# Designing an antibody Fv against a Saccharopolyspora anti-anti-sigma factor

Target, an anti-anti-sigma factor from Saccharopolyspora: MVSNADSPGPVPPQRGGSRRAPGPAPGALRVRVFQPGEGVVVVQVEGELDLAARNLLTGPLNEQLEAAVTVLVLDLSHVTFINSEGAAALVEARRLAEGRRTELVLVSSRAVDRLLRLLELTGRFNYAAREESSAR

Starting Fv, numbered sequentially along VH and along VL: VH: QVQLVESGGGVVQPGRSLRLSCAASGFTLSDYNMHWVRQTTGKGLEWVAIILYGIDLQYYADSVKGRLTISRDNSKNTLYLQMNSLRVEDTALYYCARDMESVITDNDEESIWGQGTMVTVSS VL: DIQMTQSPSTLSASVGDRVTITCRASQSAKDNLAWYQQKPGKAPNLLIYKASSLQSGVPSRFSGSGSGTEFTLTISSLQPDDFATYYCQQEKGRITFGQGTRVEIK

Predicted structure:
């Protein structure tokens, strides 16, 4: 039996550089960073938070956490999977925020809650209620 | 087809209230950050408010903070702007918009605006 | 807030002209800059995001450049459909828009 069909594995489509607007790769980590209010940075994360998270999460955080930022909201509500490397990225984000005297607030998801509980890291973070939340 | 349709504008006196609606079709509103943006001939485009996806976090421009409130009703797939204590300077064409920017996605459906609803505040 | 200043406010041009619009930020917006086109009676339409990325469906005669505090929108050969008002918009901080540039027929 000759197998010349590669598994159509979960290799995400190439991003950028194409005339076609490629759809988002399933499970790929997506990060958006913005400042909706004075002293507040929001980081919204979608998809799978794993080994790749360090480059896509830590880099933008370093660029956005300036001396005037007092609150960082890390929105993980659309994170569908997280592993130990993803958890390490969250711990690193906390340490970065502490070094800048910035309060880190997590918006969690079921996957994140479960993993942090398993790793006994739940108490390491402050969590947003699923209500109006403003870094006032 | 993805569409946003605003309604609820009108002529009101200063100090009164008005609620704008923005009906979304073709997508689930709660999956996106949503905005209100207003436009006048004098000031051009002015961002008013944002509500974040998946959570009730809202942020406002300083000019409207405490008077205008953005919210959504996911069962009706509708965004709202509750406008209280209206002032003459709130007179504008009000747009709702699905978030225009994502650092990750190249999808041409990222930036969708309605056609706007006019609010006139005059004595 | 980061203030955005566009120049010129009004520009008269002929079909086929190369048109350049400049947007200056009061402090660095990095590359978090978009360009919009708006025709009378219509909502703004996204042309460029991330300073230089062309939105799908936008003609290739449109291009964006710049970072930090200076940004440029260029139309390489103006077409009749391009007579409109153009806005820059930053989102490094709270969203702000430039005051607009109206491109008119000469």
């Amino acid at each position: 039996m000759v197998s010349n069909a590669d598994s159509p594995g979960p290799v995400p489509p190439q991003r950028g550089g194409s005339r076609r607007a490629p759809g988002p790769a399933p499970g790929a980590l997506r990060v958006r960073v913005f400042q909706p209010g004075e002293g507040v940075v929001v980081v919204q994360v979608e998809g799978e938070l794993d080994l790749a998270a360090r480059n896509l999460l830590t880099g933008p955080l370093n660029e956005q956490l300036e001396a005037a930022v007092t609150v960082l909201v890390l929105d993980l509500s659309h994170v569908t999977f997280i592993n130990s490397e993803g958890a390490a990225a969250l711990v690193e984000a906390r340490r970065l925020a502490e070094g800048r005297r910035t309060e880190l607030v997590l918006v969690s998801s079921r996957a994140v809650d479960r993993l942090l509980r398993l790793l006994e890291l739940t108490g390491r973070f402050n969590y947003a209620a699923r209500e109006e939340s403003s870094a006032r | 087809q993805v569409q946003l349709v605003e309604s609820g504008g009108g002529v009101v006196q200063p100090g009164r209230s008005l609620r704008l609606s923005c009906a979304a079709s073709g997508f689930t509103l709660s999956d996106y950050n949503m905005h209100w943006v207003r436009q006048t001939t004098g000031k051009g485009l002015e961002w008013v408010a944002i509500i974040l996806y998946g959570i009730d976090l809202q942020y406002y421009a300083d000019s409207v903070k405490g008077r205008l409130t953005i919210s959504r009703d996911n069962s009706k797939n509708t965004l709202y702007l509750q406008m209280n204590s209206l002032r003459v300077e709130d007179t504008a064409l009000y747009y709702c918009a699905r978030d225009m920017e994502s650092v990750i996605t190249d999808n041409d459906e990222e930036s969708i605006w309605g056609q706007g609803t006019m609010v006139t505040v005059s004595s | 807030d980061i203030q955005m200043t566009q120049s010129p406010s009004t520009l008269s041009a002929s079909v086929g002209d190369r048109v350049t619009i400049t947007c200056r930020a009061s402090q660095s917006a990095k590359d978090n800059l978009a360009w919009y086109q708006q025709k009378p009676g219509k909502a703004p339409n996204l042309l460029i995001y991330k300073a230089s990325s062309l939105q799908s469906g936008v003609p290739s005669r449109f291009s964006g450049s710049g970072s930090g505090t200076e940004f440029t929108l260029t139309i390489s050969s103006l077409q009749p459909d391009d007579f409109a008002t153009y806005y820059c918009q930053q989102e490094k901080g709270r969203i702000t828009f430039g005051q607009g540039t109206r491109v008119e027929i000469k």

Every structure and outcome here comes from a computed prediction of the interface, and none from a laboratory measurement.

## VH D106Y

The binder bearing D106Y is predicted to underperform the starting design, our current lead. In CDR-H3, D106 forms a salt bridge with target R15, whereas the uncharged tyrosine only grazes target G23 and P24. The Fv also moves, breaking the VL K92 salt bridge to target E66. Losing these charge pairs probably explains the decline.

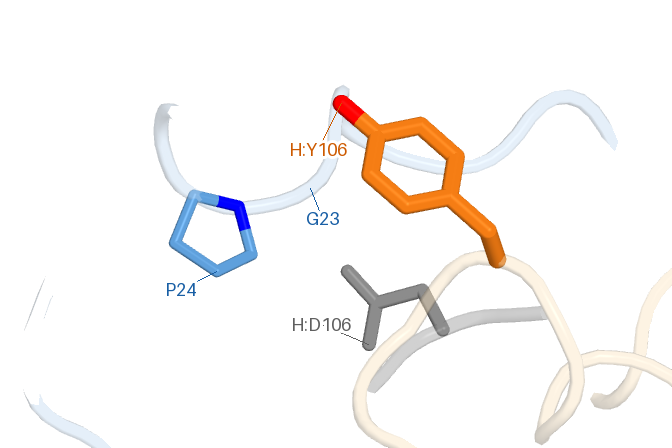
VH D106Y beside target G23 and P24, with the old side chain gray, the new one orange and target residues blue. These views use one predicted model apiece and draw its polar contacts as dashes; the text follows the consensus of the predictions, so the two can differ.

## VH Y53I + L57Y

According to the structural model, Y53I + L57Y sharply decreases binding. In CDR-H2, Y53 rests against target Q44 and H78, and L57 against target V73. The mutant cannot be placed reliably, so either the lost ring at 53 or the added bulk at 57 could be responsible.

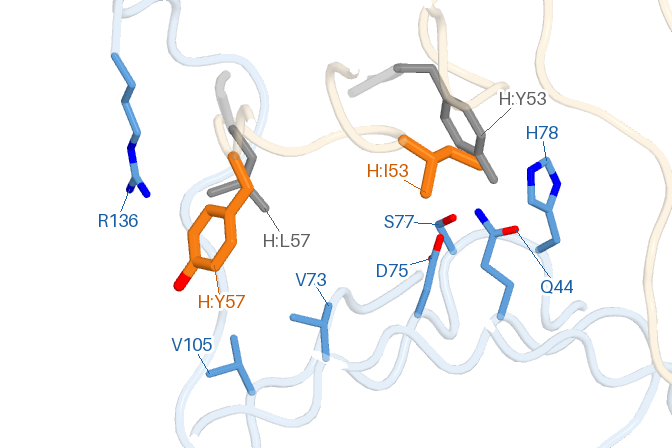
VH Y53I + L57Y near target Q44, V73 and H78.

## VH I104D

The predicted grip of the I104D mutant loosens. I104 in CDR-H3 makes a hydrophobic contact with target V31, which a charged aspartate is poorly suited to replace. D104 finds no lasting partner, and the repositioned Fv loses VL bonds to target E63 and E66.

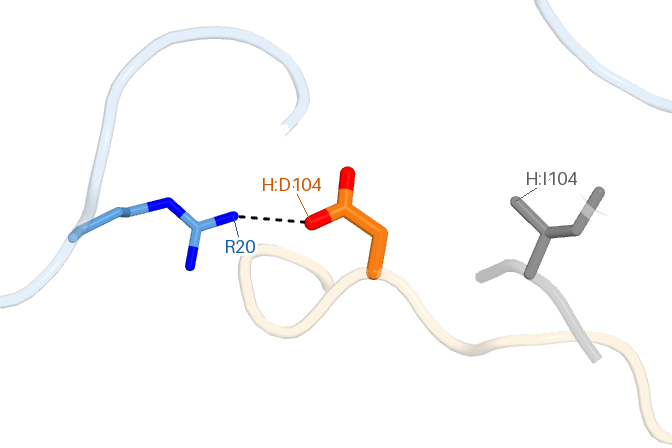
VH I104D with target R20.

## VH Y59R + T105R + VL S56T

If the binder takes on these substitutions, its engagement will likely be severely impaired. No dependable binding arrangement emerges. Of the original residues, only VH Y59 in CDR-H2 holds steady contacts, with target P36 and V40. Putting a charge against that nonpolar patch is a plausible cause, though it is not tested alone.

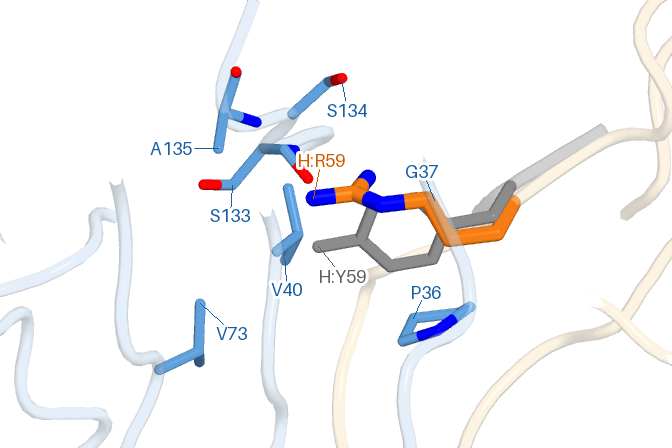
VH Y59R near target P36, G37 and V40.

## VL K92E

Predicted engagement by the K92E mutant wanes greatly. K92 in CDR-L3 lies against target Q64 and pairs with target E66. The mutant's position is uncertain, but reversing the charge presumably turns attraction to E66 into repulsion.

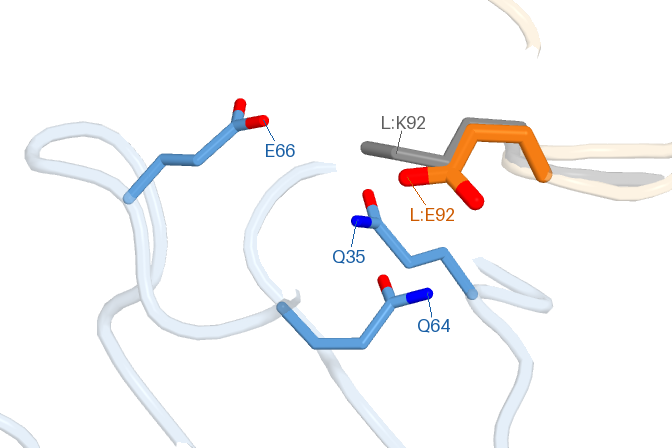
VL K92E near target Q35, Q64 and E66.

## VH Y59A

The computed outcome of Y59A is a large loss of engagement, with no convincing placement of the Fv. Alanine is too short to cover target P36 and V40 as tyrosine does. This lone substitution suggests that the ring is an anchor.

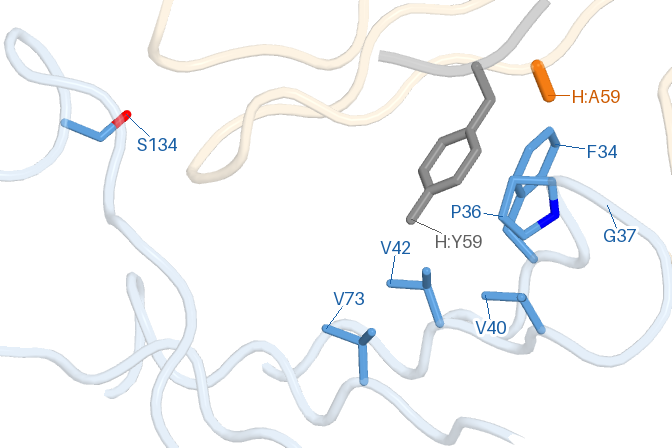
VH Y59A near target P36 and V40.

## VH L52K + Y59I + VL R94Y

The binder bearing this combination is predicted to fall far short of the current lead, and its docking is unresolved. VH L52 in CDR-H2 normally nestles against target F34 and V42, an unwelcoming site for lysine. The Y59 ring also goes, as does the side chain of VL R94, which meets target P36 and G37 from CDR-L3. Their effects cannot be separated.

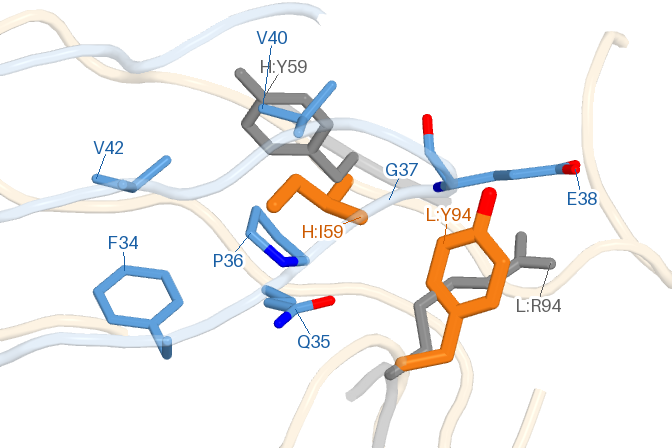
VH Y59I + VL R94Y near target Q35, P36, G37 and V40.

## VH G54N

According to the structural model, G54N increases binding. The CDR-H2 glycine only brushes target S77 and R130. Asparagine hydrogen-bonds to target S77 and H78, and its backbone pairs with that of target E131 as the Fv resettles. A small amide seems well matched to these polar loops. This mutant becomes the current lead.

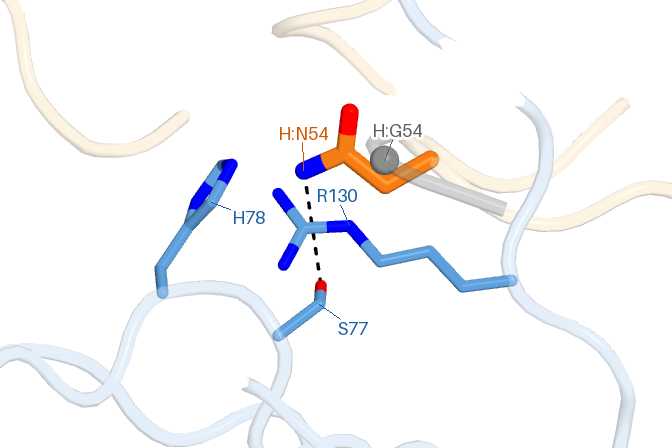
VH G54N with target S77, H78 and R130.

## VH S30K + VL R94M

The modelled grip of this mutant loosens. In CDR-H1, S30 skims target E131, and lysine makes no stable contact despite its complementary charge. VL M94 keeps the backbone hydrogen bond to target Q35 but loses target P36, while VH N54 fits less closely against target S77. Either substitution may contribute.

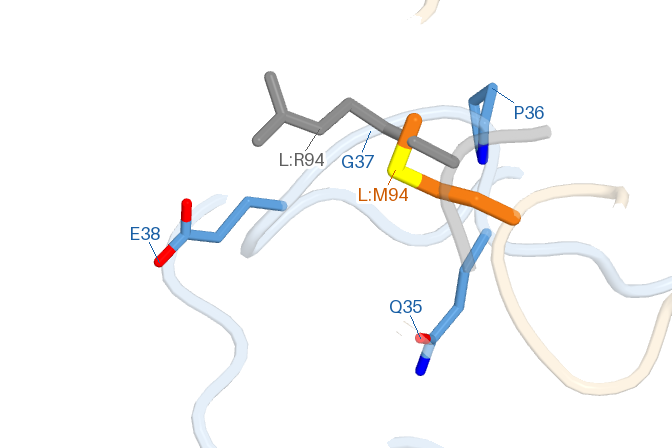
VL R94M with target Q35, P36 and G37.

## VH E101Q

If the binder takes on E101Q, its engagement will likely be preserved. In the current lead, E101 in CDR-H3 forms a salt bridge with target R30, while glutamine merely approaches target R32. The bridge appears dispensable, but with no gain the lead stands.

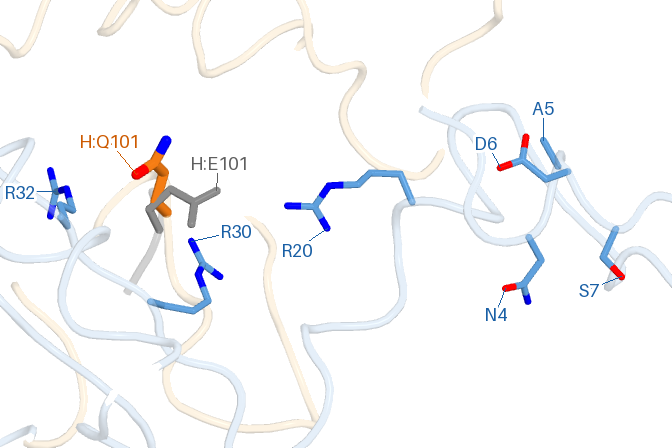
VH E101Q near target R30 and R32.

## VH Y59V + M100S

Predicted engagement by this mutant drops steeply, leaving no trustworthy complex. M100 in CDR-H3 had contacted target S3, and Y59 target P36 and V40. Both side chains shrink, but the result resembles Y59A and fits a need for the ring.

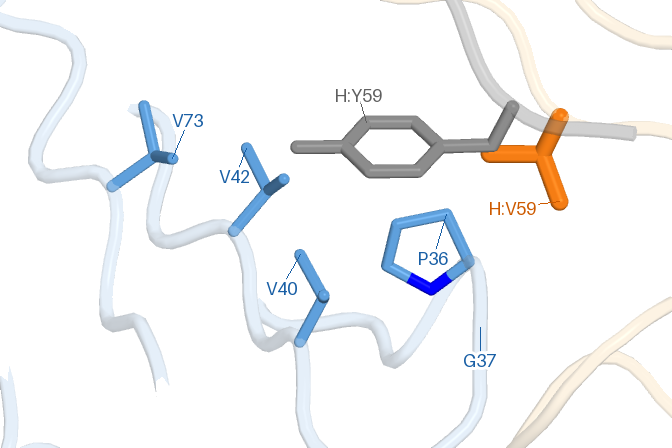
VH Y59V near target P36, V40 and V42.

## VH Y53H

The computed outcome of Y53H is a loss of engagement. Histidine keeps tyrosine's contacts with target Q44 and H78, and adds hydrogen bonds to both and to target D75. The contacts do not explain the decline: extra hydrogen bonds need not mean a better design.

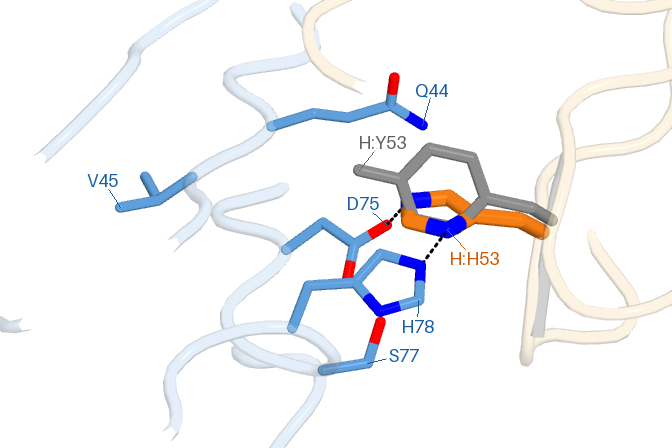
VH Y53H with target Q44, D75 and H78.

## VH Y53R + V103K + D108G

The binder bearing these substitutions is predicted to outperform the current lead. R53 still lies along target Q44 and H78, but adds salt bridges to target E46 and D75 and hydrogen bonds to target H78 and the V45 backbone. In CDR-H3, K103 largely gives up valine's contacts with target E46 and H78, and position 108 stays out of contact. Arginine's reach and charge offer the likeliest explanation, although it is not tested alone. All three substitutions carry forward.

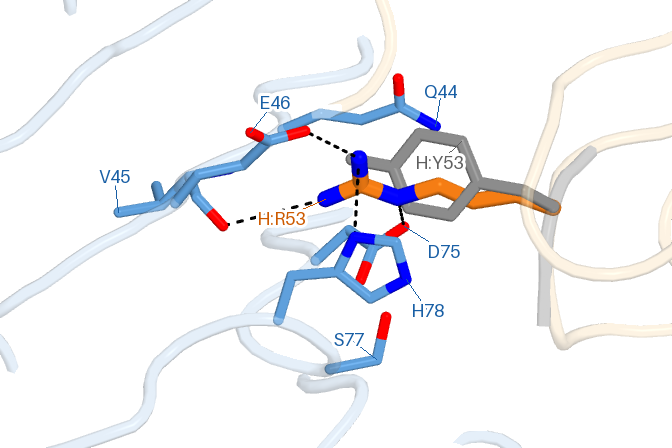
VH Y53R with target Q44, V45, E46, D75 and H78.

## VH L52T + I112V

According to the structural model, L52T + I112V decreases binding. The shorter, more polar threonine abandons target F34 and V42 and only skims target Q44. Position 112 in CDR-H3 has no steady partner either way, so the lost hydrophobic contact is the more probable cause.

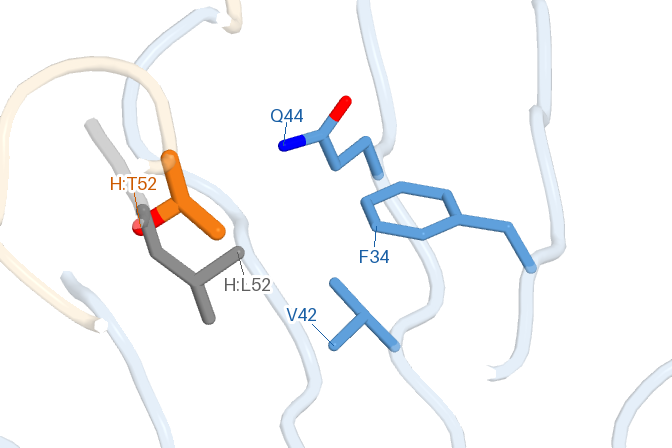
VH L52T with target F34, V42 and Q44.

## VL N32Y

The predicted grip of the N32Y mutant neither tightens nor loosens. Tyrosine reaches from CDR-L1 to hydrogen-bond with target Q64, where asparagine had no regular contact. The bond may merely replace one with water, and the substitution is not kept.

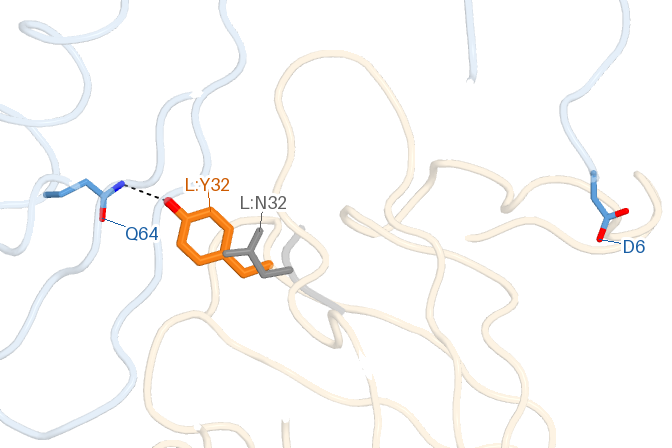
VL N32Y with target D6 and Q64.

## VH S30I + I55V

If the binder takes on S30I + I55V, its engagement will likely be enhanced. Where serine skimmed target E131, isoleucine lies against target E131, E132 and S133. V55 in CDR-H2 retains the contact with target V107. As the Fv adjusts, VH L57 regains target V73, lost in the Y53R combination. The added surface at 30 may help, but neither substitution is isolated. Both join the current lead.

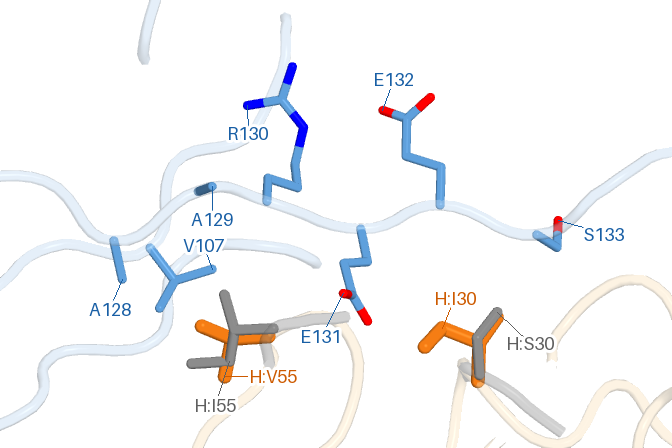
VH S30I + I55V with target V107, E131, E132 and S133.

## VH N107L + VL Y49L

Predicted engagement by this mutant persists essentially unchanged. VH N107 in CDR-H3 only brushes target R20, P22 and G23, and leucine drifts clear. VL framework position 49 has no stable contact before or after. Both sites seem peripheral, and the current lead stays.

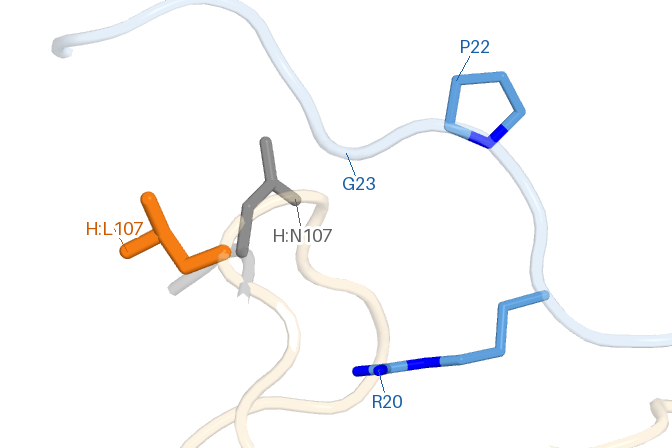
VH N107L near target R20, P22 and G23.

## What the target wants from a binder

The best design carries VH S30I + Y53R + G54N + I55V + V103K + D108G. It is predicted to bind far better than the starting Fv, through a confidently modelled interface.

Final sequence: VH: QVQLVESGGGVVQPGRSLRLSCAASGFTLIDYNMHWVRQTTGKGLEWVAIILRNVDLQYYADSVKGRLTISRDNSKNTLYLQMNSLRVEDTALYYCARDMESKITDNGEESIWGQGTMVTVSS VL: DIQMTQSPSTLSASVGDRVTITCRASQSAKDNLAWYQQKPGKAPNLLIYKASSLQSGVPSRFSGSGSGTEFTLTISSLQPDDFATYYCQQEKGRITFGQGTRVEIK

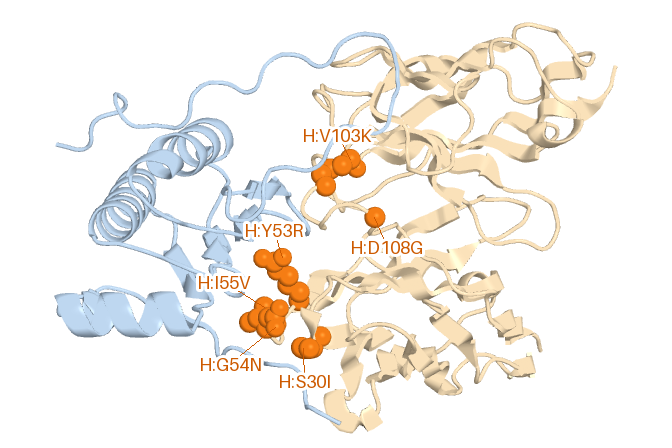
The final complex, with the target pale blue, the binder pale orange and side chains that differ from the start as orange spheres.

The predictions favor an interface centered on CDR-H2. Its nonpolar part wants tyrosine at VH 59 against target P36 and V40, leucine at VH 52 against target F34 and V42, and aliphatic side chains at VH 55 and 57 against target V107 and V73. Its polar part favors asparagine at VH 54 beside target S77, H78 and E131, and probably arginine at VH 53 to pair with target D75.

Around this core, the best design places isoleucine at VH 30 along target E131 to S133, isoleucine at VH 104 against target R32 and Q44, and arginine at VL 94 beside target Q35 to G37.

The predictions argue against removing the VH Y59 ring, putting histidine at VH 53 or tyrosine at VH 106, and introducing acids at VH 104 or VL 92. Polar replacements for VH L52 also look unfavorable, though they appear only in combinations.